# Mutating an antibody Fv against threonyl-tRNA synthetase

Target, threonyl-tRNA synthetase from Nitrososphaerota (possibly a single domain): MIYALLEKFAKQIKNGERPQFPLWLAPAQVRLIPLKDDFLEFTSKLANKLTEQNIRVDIDDRNDTINKRIRDAEKEWISYVLVIGEKEVNSPSLSVRDRATGDVRQLPLEDFVKEIKDATNGKPVSKLNSAILLSQRPQIMV

Starting Fv: VH: EVQLQESGPSLVKPSQTLSLTCSVTGVSISSDDLNWIRKFPGNKFEYMGYIDSGGYTYYNPSLKSRISFTRDTSKNQFYLKLNSVTTEDTATYYCAIITKRIWGAGTTVTVSS VL: DVVMTQSPVSLPVSLGDQASISCRSSQSLENEFGNNFLHWFLQKPGQSPKLLIYKASNRASGVPDRFSGSGSGTDFTFKISRVEAEDLGVYFCFQYKAKPPTFGGGTKLEIK

Modelled complex:
């Protein structure tokens, strides 16, 4: 199984395509990036609601710049990235950065949850296997 | 400090196209949704639509195909075009960033012969 | 469209009185996080709208504490504990949850 996935990813890269995890296999399906600590409370509530829906979500609460945190999520092939700023806290909709399309879309939480559940329907459900806060994950000493 | 300022003609003849400009200072127009709202005589407000940070638009169905928004990110300006105006389009027009709770001062447009 | 019903249409007061304005929506304005996307603003003649209360109960920066908002779901109230001359004008409620966003008809606060 893992060798078939690695072969698929290598073929995507060879063809100049953007490599993607199948959503049901992605270690984290959604990454939340609060722009400031002020938004961490909202971000945590959103993460809890996604987790309650069996969606694997983590939070990049590190002190790095927003651009670096977005780039790190891109390097990890995170399927959905949600940047949480003043707009998002004061809006009825989420701003969803979609790796598959390259677009940022505006949609309510209920519709976002439905999209993920439809895309993972009939697949095994698993929990996040790392700390939900990226600041609490082990760092590489190199 | 974030500021919004509307500009454009104060008088437009019926059947013409109304064109307005929203000039934004203190924040990039790509950082939030930019909205047009108008106030008719008699204290009636109407939401017209937005252009989002990615350039995608939403228009109030009541304005349908008569309205379009564009923007120029290099000038930090946001534009409204309203076709085929009638006297019922006489209003004060505002641009706003609703999630930052900021409105422009408004520009009054009269549609008359 | 979500209908916003605001009452009264006109509210004559004496300086120092309490004032209370009601706003009712045809749909709930509360989202999954408990936020109510109902806002209150004041417009004086020739001036831009001035936001007073956002998300039902939060005072905007620089707004005196004599202004307050309350309510949730479909029923909302705006209060001024002691009306001052600078408070006169037209008050509006505004929903920013459902598309298109919609406005109440306004309440004119004026001296008896």
């Amino acid at each position: 199984m893992i060798y078939a996935l690695l072969e698929k990813f290598a073929k995507q890269i060879k063809n100049g395509e953007r490599p993607q995890f199948p959503l049901w296999l992605a270690p984290a399906q959604v990454r939340l990036i609060p722009l400031k600590d002020d938004f961490l409370e909202f971000t945590s509530k959103l993460a809890n609601k996604l987790t309650e829906q069996n969606i694997r979500v983590d939070i990049d609460d590190r002190n790095d710049t927003i651009n670096k945190r977005i780039r790190d999520a891109e390097k990890e092939w995170i399927s959905y990235v949600l940047v949480i700023g003043e707009k998002e806290v004061n809006s009825p909709s989420l701003s969803v950065r979609d790796r598959a399309t390259g677009d940022v879309r505006q949609l309510p939480l209920e519709d976002f949850v439905k999209e993920i559940k439809d895309a993972t329907n009939g697949k095994p459900v698993s929990k996040l296997n790392s700390a939900i806060l990226l600041s609490q994950r082990p760092q590489i000493m190199v | 400090e974030v500021q919004l300022q509307e500009s454009g003609p104060s008088l437009v003849k019926p059947s013409q196209t109304l064109s307005l400009t929203c000039s934004v200072t203190g924040v990039s127009i790509s950082s939030d949704d930019l909205n047009w709202i108008r106030k008719f005589p008699g204290n009636k407000f109407e939401y017209m639509g937005y252009i989002d940070s990615g350039g995608y638009t939403y228009y109030n169905p009541s304005l349908k195909s008569r309205i379009s928004f564009t923007r120029d990110t290099s000038k930090n300006q946001f534009y409204l075009k309203l076709n085929s105006v009638t006297t019922e389009d006489t209003a004060t027009y505002y641009c706003a960033i609703i999630t930052k709770r900021i409105w422009g001062a408004g520009t009054t447009v009269t549609v008359s012969s | 469209d979500v209908v916003m019903t605001q009452s009264p249409v006109s509210l004559p007061v004496s300086l120092g009185d309490q004032a209370s304005i009601s706003c009712r929506s045809s749909q709930s304005l509360e989202n999954e996080f408990g936020n109510n996307f109902l806002h209150w603003f004041l417009q004086k003649p020739g001036q831009s709208p001035k936001l007073l209360i956002y998300k039902a109960s939060n005072r905007a920066s620089g707004v005196p504490d004599r202004f307050s908002g309350s309510g949730s779901g479909t029923d909302f109230t705006f209060k001024i504990s002691r009306v001052e001359a600078e408070d006169l004008g037209v008050y509006f409620c505004f929903q920013y949850k459902a598309k298109p966003p919609t406005f109440g008809g306004g309440t004119k606060l004026e001296i008896k």

The site had two parts. On one, VL Phe33 lay against target Phe42, Lys45, Leu46, Lys49 and Leu109, with VL Glu32 alongside. On the other, VH Asp33 paired with target Lys87, while VL Phe37 and Tyr96 met the target's Asn90–Pro92 stretch.

All structures and binding changes were computed, not measured. Each variant was compared with its parent, the best design so far. Numbering is sequential along each chain, and residues without a VH or VL label belong to the target.

## VL Glu32Arg and VL Phe33Leu

These CDR-L1 mutations were predicted to weaken binding. VL Glu32 had made a backbone hydrogen bond to Lys49, and VL Phe33 had covered the Phe42 patch. The variant had no reliable pose, leaving the cause unclear, and the parent was kept.

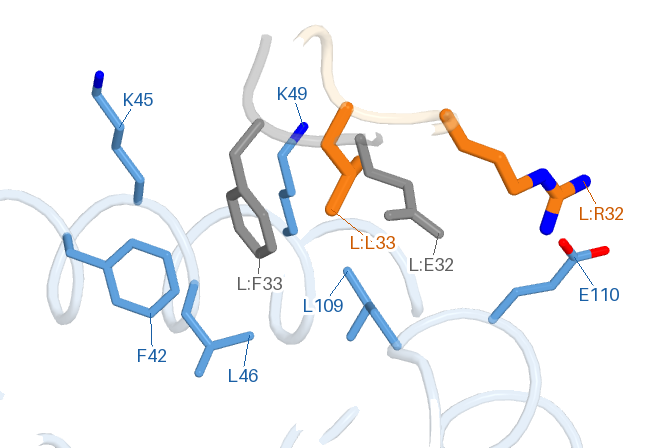
VL Glu32Arg and Phe33Leu overlaid on the parent's pose near Phe42, Lys49 and Glu110, with old side chains gray, new ones orange and target residues blue. Here and below, any dashes link polar atoms that lie close in one sampled model; only those that persist from model to model count as bonds in the text.

## VH Asp33Leu and VL Tyr96Gln

This variant was expected to bind less tightly than the parent. Leucine could not reproduce the salt bridge from VH Asp33 to Lys87, and glutamine lacked the ring that VL Tyr96 laid against Pro92. Either might have mattered, but no dependable pose emerged. Both were dropped.

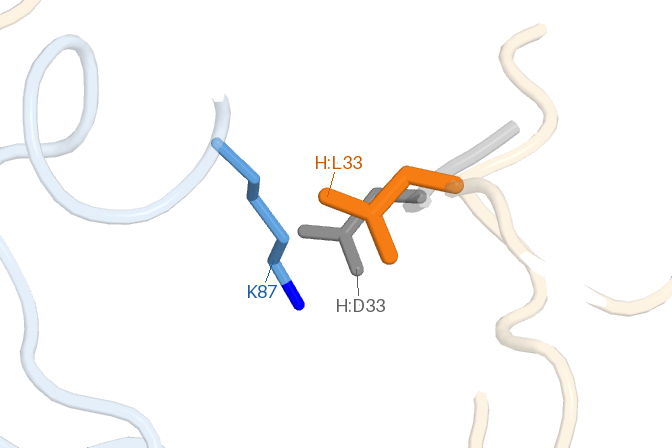
VH Asp33Leu overlaid on the parent's pose beside Lys87.

## VH Gly54Tyr and VH Tyr56Asn

With these CDR-H2 mutations, predicted affinity rose. VH Gly54 had made no lasting contact, and VH Tyr56 had only grazed Asp103. Now VH Tyr54 packed on Val104, VH Asn56 hydrogen-bonded to its backbone, and VH Asp33 gained a hydrogen bond to Gln106. Engaging both the nonpolar side chain and the polar backbone of this strand probably helped. The variant became the parent.

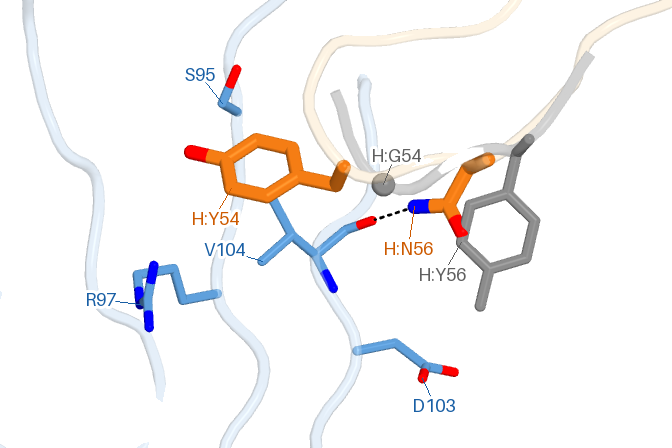
VH Gly54Tyr and Tyr56Asn beside Ser95, Arg97, Asp103 and Val104.

## VL Glu32Asp and VL Tyr96Lys

As a result of this pair, much of the modelled affinity was lost. Aspartate shortened the side chain near Lys49 and Leu109, while lysine replaced the CDR-L3 ring on Pro92 with a flexible, charged chain. Without a trustworthy pose, their effects could not be separated. The parent stayed.

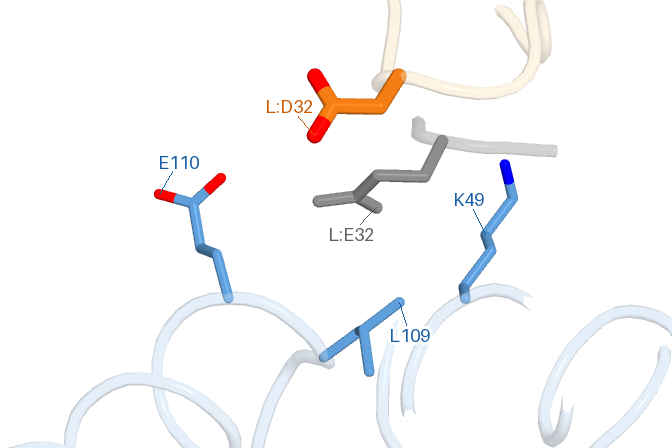
VL Glu32Asp overlaid on the parent's pose near Lys49, Leu109 and Glu110.

## VH Ser53Pro and VL Phe37Leu

These mutations sharply weakened predicted binding. VH Ser53 had only brushed Lys87, whereas VL Phe37 had rested on Ser91 and Pro92. Proline may have distorted CDR-H2, or leucine may have covered the target loop poorly, but the pose was too uncertain to tell. Neither was kept.

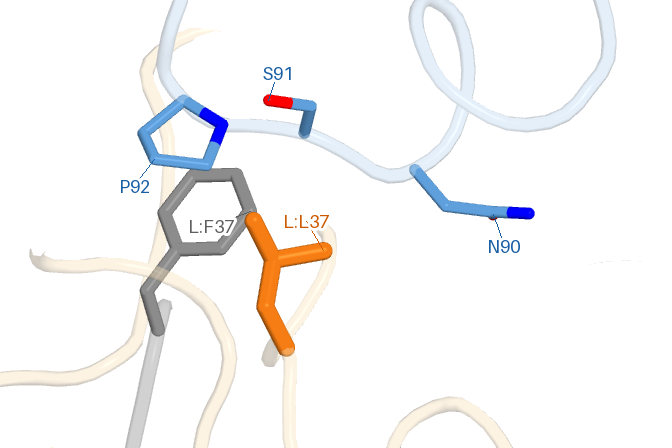
VL Phe37Leu beside Asn90, Ser91 and Pro92.

## VH Tyr54Ala and VL Glu32Asp

The variant was predicted to bind less tightly than the parent. VH Ala54 lost the packing on Val104, and the bond from VH Asp33 to Gln106 disappeared. VL Asp32 kept its backbone hydrogen bond to Lys49 but no longer packed against it, and still placed a negative charge near Glu110. Both shorter side chains plausibly buried less surface, and both were discarded.

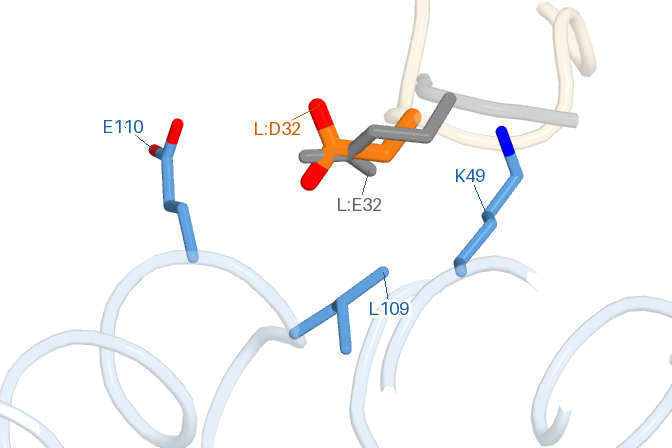
VL Glu32Asp beside Lys49, Leu109 and Glu110.

## VL Phe33Met and VL Lys97Glu

Computed affinity held steady with these mutations. VL Met33 covered most of the same patch, losing Leu109 but adding a backbone hydrogen bond to Lys45, which suggested that a ring was unnecessary there. Neighboring VL Glu32 shifted its packing from Lys49 and Leu109 to Glu110. VL position 97 only skimmed Pro92 with either charge. The parent was retained.

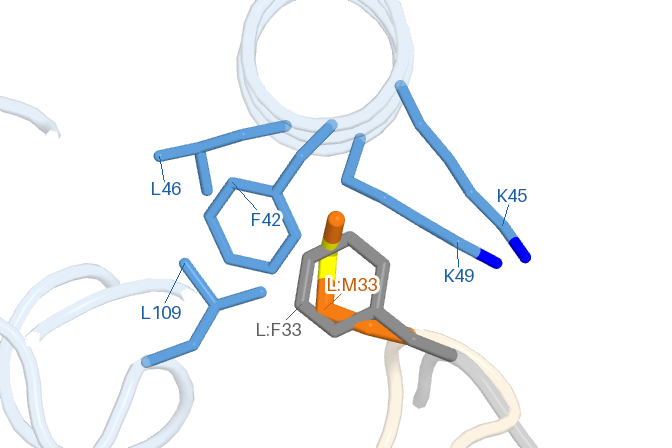
VL Phe33Met against Phe42, Lys45, Leu46, Lys49 and Leu109.

## VH Tyr50Pro and VL Lys97Tyr

This pair cost predicted affinity. VL Tyr97 packed on Pro92, and VH Lys100 gained a salt bridge to Glu86. However, VH Pro50 lost the tyrosine's slight contact with Gln106, and the hydrogen bonds from VH Asp33 to Gln106 and VH Asn56 to Val104 vanished. Proline may have unsettled the surrounding VH surface. The variant was set aside.

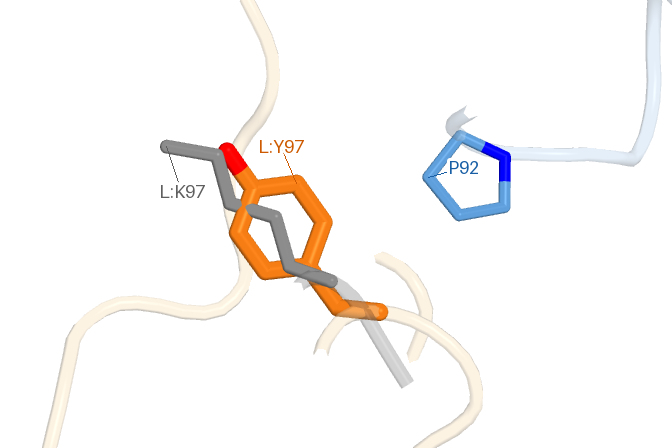
VL Lys97Tyr beside Pro92.

## VH Asp33Tyr and VL Phe33Ile

These mutations had essentially no effect on modelled binding. VH Tyr33 gave up the salt bridge but packed on Lys87 and Gln106 and kept the hydrogen bond to Gln106, perhaps compensating. VL Ile33 held the Phe42 patch, although both it and VL Glu32 stopped packing on Lys49. Neither mutation was carried forward.

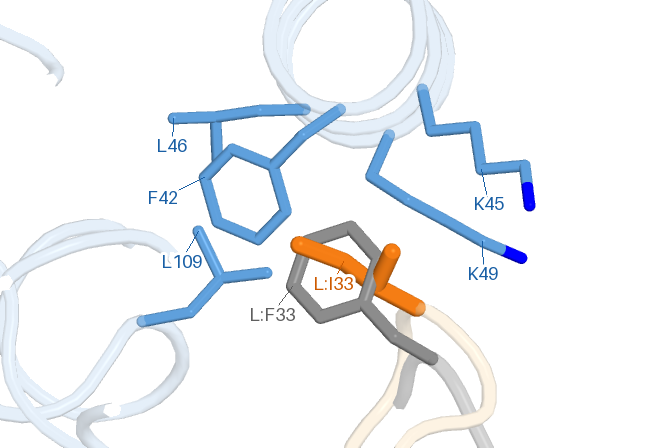
VL Phe33Ile with Phe42, Lys45, Leu46, Lys49 and Leu109.

## VL Phe33Leu and VL Phe37Trp

This variant was expected to bind more tightly than the parent. VL Leu33 lost Leu46 but kept the rest of the patch and added a backbone hydrogen bond to Lys45. VL Trp37 extended the packing on Ser91 and Pro92 to Asn90, and VL Lys55 switched its hydrogen bond from Asn90 to the Val89 backbone. The broader ring probably suited this loop, though its share was not isolated. Both mutations entered the parent.

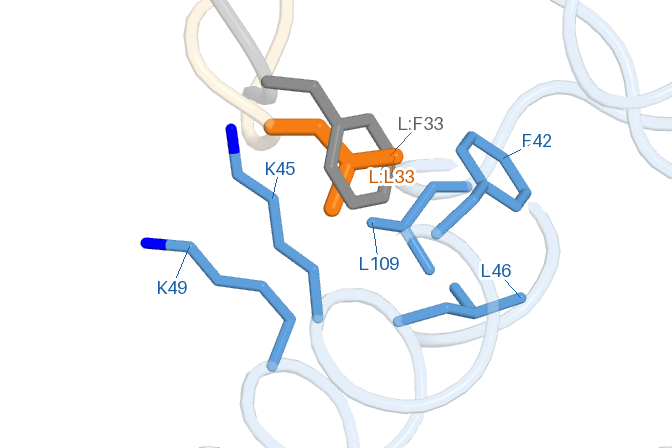
VL Phe33Leu with Phe42, Lys45, Leu46, Lys49 and Leu109.

## VH Ser53Asp, VH Thr57Ile and VL Glu32Phe

With these three mutations, predicted affinity rose. VH Asp53 formed a salt bridge to Lys87 where serine had made no stable contact. VL Phe32 removed the negative charge beside Glu110, packed on Lys49, Gln53, Leu109, Glu110 and Val113, and moved the backbone hydrogen bond from Lys49 to Glu110. Better charge matching and wider nonpolar coverage likely outweighed the lost bond from VH Asp33 to Gln106. VH position 57 stayed out of contact. All three were carried forward.

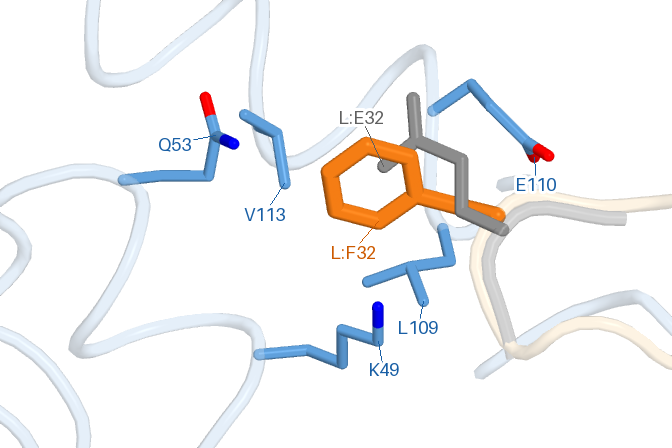
VL Glu32Phe among Lys49, Gln53, Leu109, Glu110 and Val113.

## VH Asp53Ser, VH Asn56Tyr and VL Tyr96Trp

Together these brought a large loss of computed affinity. VH Ser53 reduced the Lys87 salt bridge to a hydrogen bond, and VH Tyr56 traded the Val104 backbone bond for packing on Asp103 and Val104. VL Trp96 reached Ser91 as well as Pro92, but CDR-H3 lost contacts with Glu86, Asn90 and Ser91. The added bulk apparently could not replace the polar pairings, and the parent stayed.

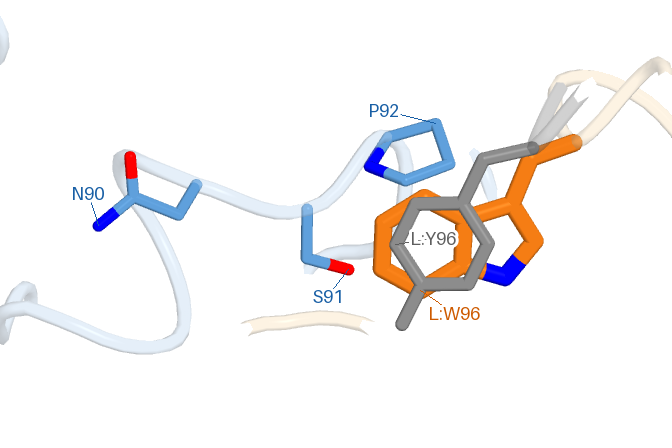
VL Tyr96Trp beside Asn90, Ser91 and Pro92.

## VL Asn31Asp and VL Lys97Ala

These mutations left predicted binding about the same. VL position 31 lost a faint contact with Glu110, and VL position 97 remained at the edge of Pro92. Elsewhere, VL Phe32 lost its backbone bond to Glu110, while VH Asp33 and Asp52 bonded to Gln106. Both mutated positions seemed peripheral, and neither change was adopted.

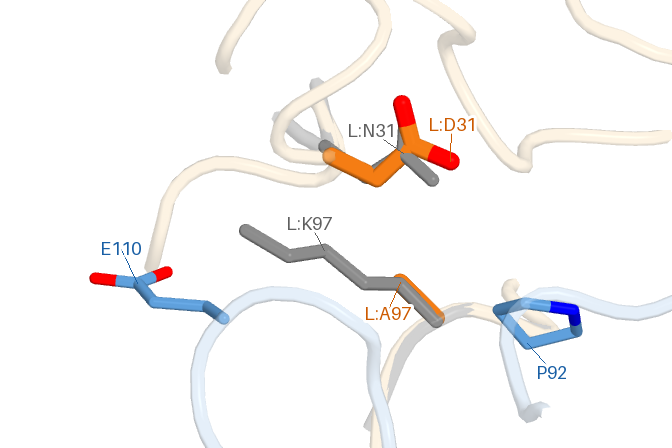
VL Asn31Asp and Lys97Ala near Glu110 and Pro92.

## VH Asp52Gln, VL Trp37Leu and VL Tyr96Ile

The variant was predicted to bind far less tightly than the parent. VH Asp52 had only grazed Lys87 and Gln106, whereas VL Trp37 and Tyr96 had both packed on Pro92. Aromatic faces stack well against proline, so their removal was a plausible cause, although no reliable pose was available to show it. All three were dropped.

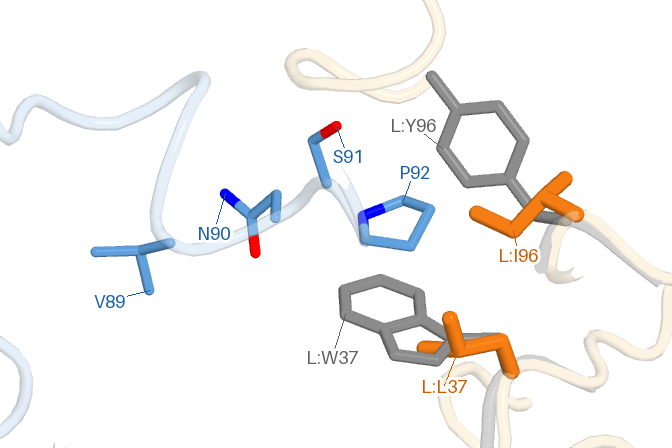
VL Trp37Leu and Tyr96Ile overlaid on the parent's pose beside Val89, Asn90, Ser91 and Pro92.

## VH Asp33Asn and VH Asp53Ser

With this pair, modelled affinity fell. Both salt bridges to Lys87 gave way to hydrogen bonds, from VH Asn33 to Gln106 and from VH Ser53 to Lys87. VH Lys100 also lost Glu86, and VH Thr99 lost Ser91. Small neutral groups appeared to be poorer partners for the lysine, and the parent was kept.

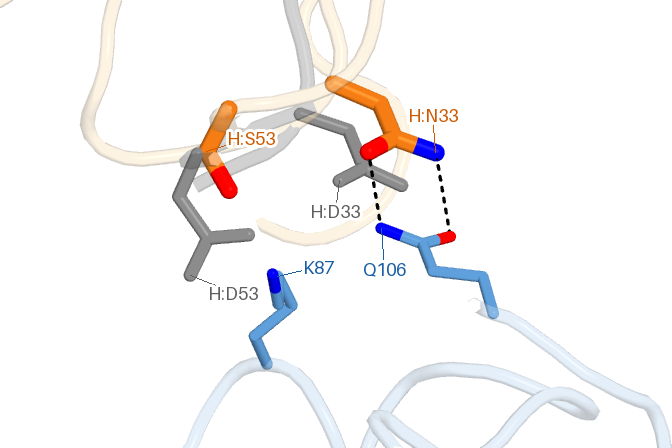
VH Asp33Asn and Asp53Ser near Lys87 and Gln106.

## VH Tyr54Thr and VL Trp37Met

These mutations caused a large loss of predicted affinity. VH Thr54 scarcely reached Val104, and VL Met37 kept Asn90 but lost Ser91 and Pro92. VL Phe32 shifted from Gln53 and Glu110 toward Phe42 and Leu46. Losing the rings probably loosened both chains' hold. Neither mutation was retained.

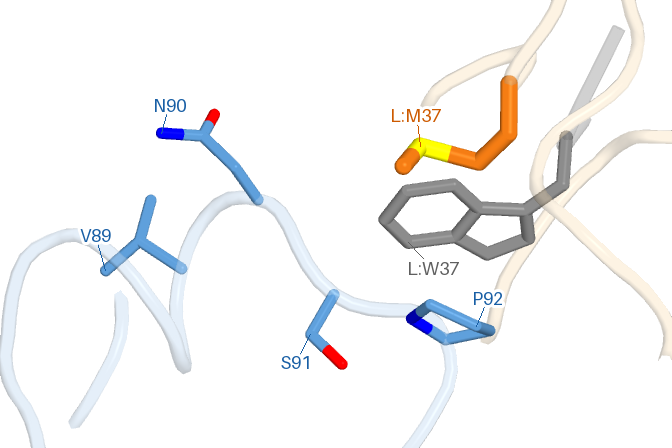
VL Trp37Met beside Val89, Asn90, Ser91 and Pro92.

## What the predictions favored

The best design carried VH Ser53Asp, Gly54Tyr, Tyr56Asn and Thr57Ile with VL Glu32Phe, Phe33Leu and Phe37Trp. It was predicted to bind far better than the start, with moderate confidence in its interface.

Final Fv: VH: EVQLQESGPSLVKPSQTLSLTCSVTGVSISSDDLNWIRKFPGNKFEYMGYIDDYGNIYYNPSLKSRISFTRDTSKNQFYLKLNSVTTEDTATYYCAIITKRIWGAGTTVTVSS VL: DVVMTQSPVSLPVSLGDQASISCRSSQSLENFLGNNWLHWFLQKPGQSPKLLIYKASNRASGVPDRFSGSGSGTDFTFKISRVEAEDLGVYFCFQYKAKPPTFGGGTKLEIK

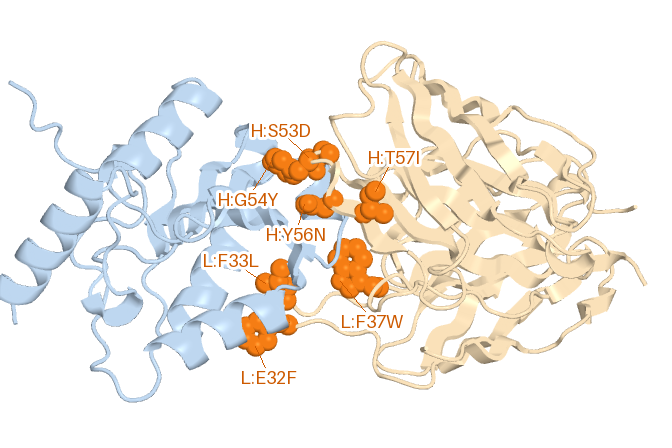
The final complex, with the target pale blue, the binder pale orange and side chains differing from the start as orange spheres.

Mutations always came in groups, so single-position preferences remained inferences. The predictions favored aromatic rings against the Asn90–Pro92 stretch, with tryptophan at VL 37 and tyrosine at VL 96. The helical surface suited phenylalanine at VL 32, rather than an acid beside Glu110, and a nonpolar side chain at VL 33, which did not need to be aromatic. Lys87 was best served by aspartates at VH 33 and 53, although tyrosine was tolerated at VH 33. Val104 suited a ring at VH 54 and a backbone hydrogen-bond partner at VH 56.

The predictions disfavored combinations that removed the rings at VH 54, VL 37 or VL 96, neutralized both acids at Lys87, or put proline at VH 50 or 53.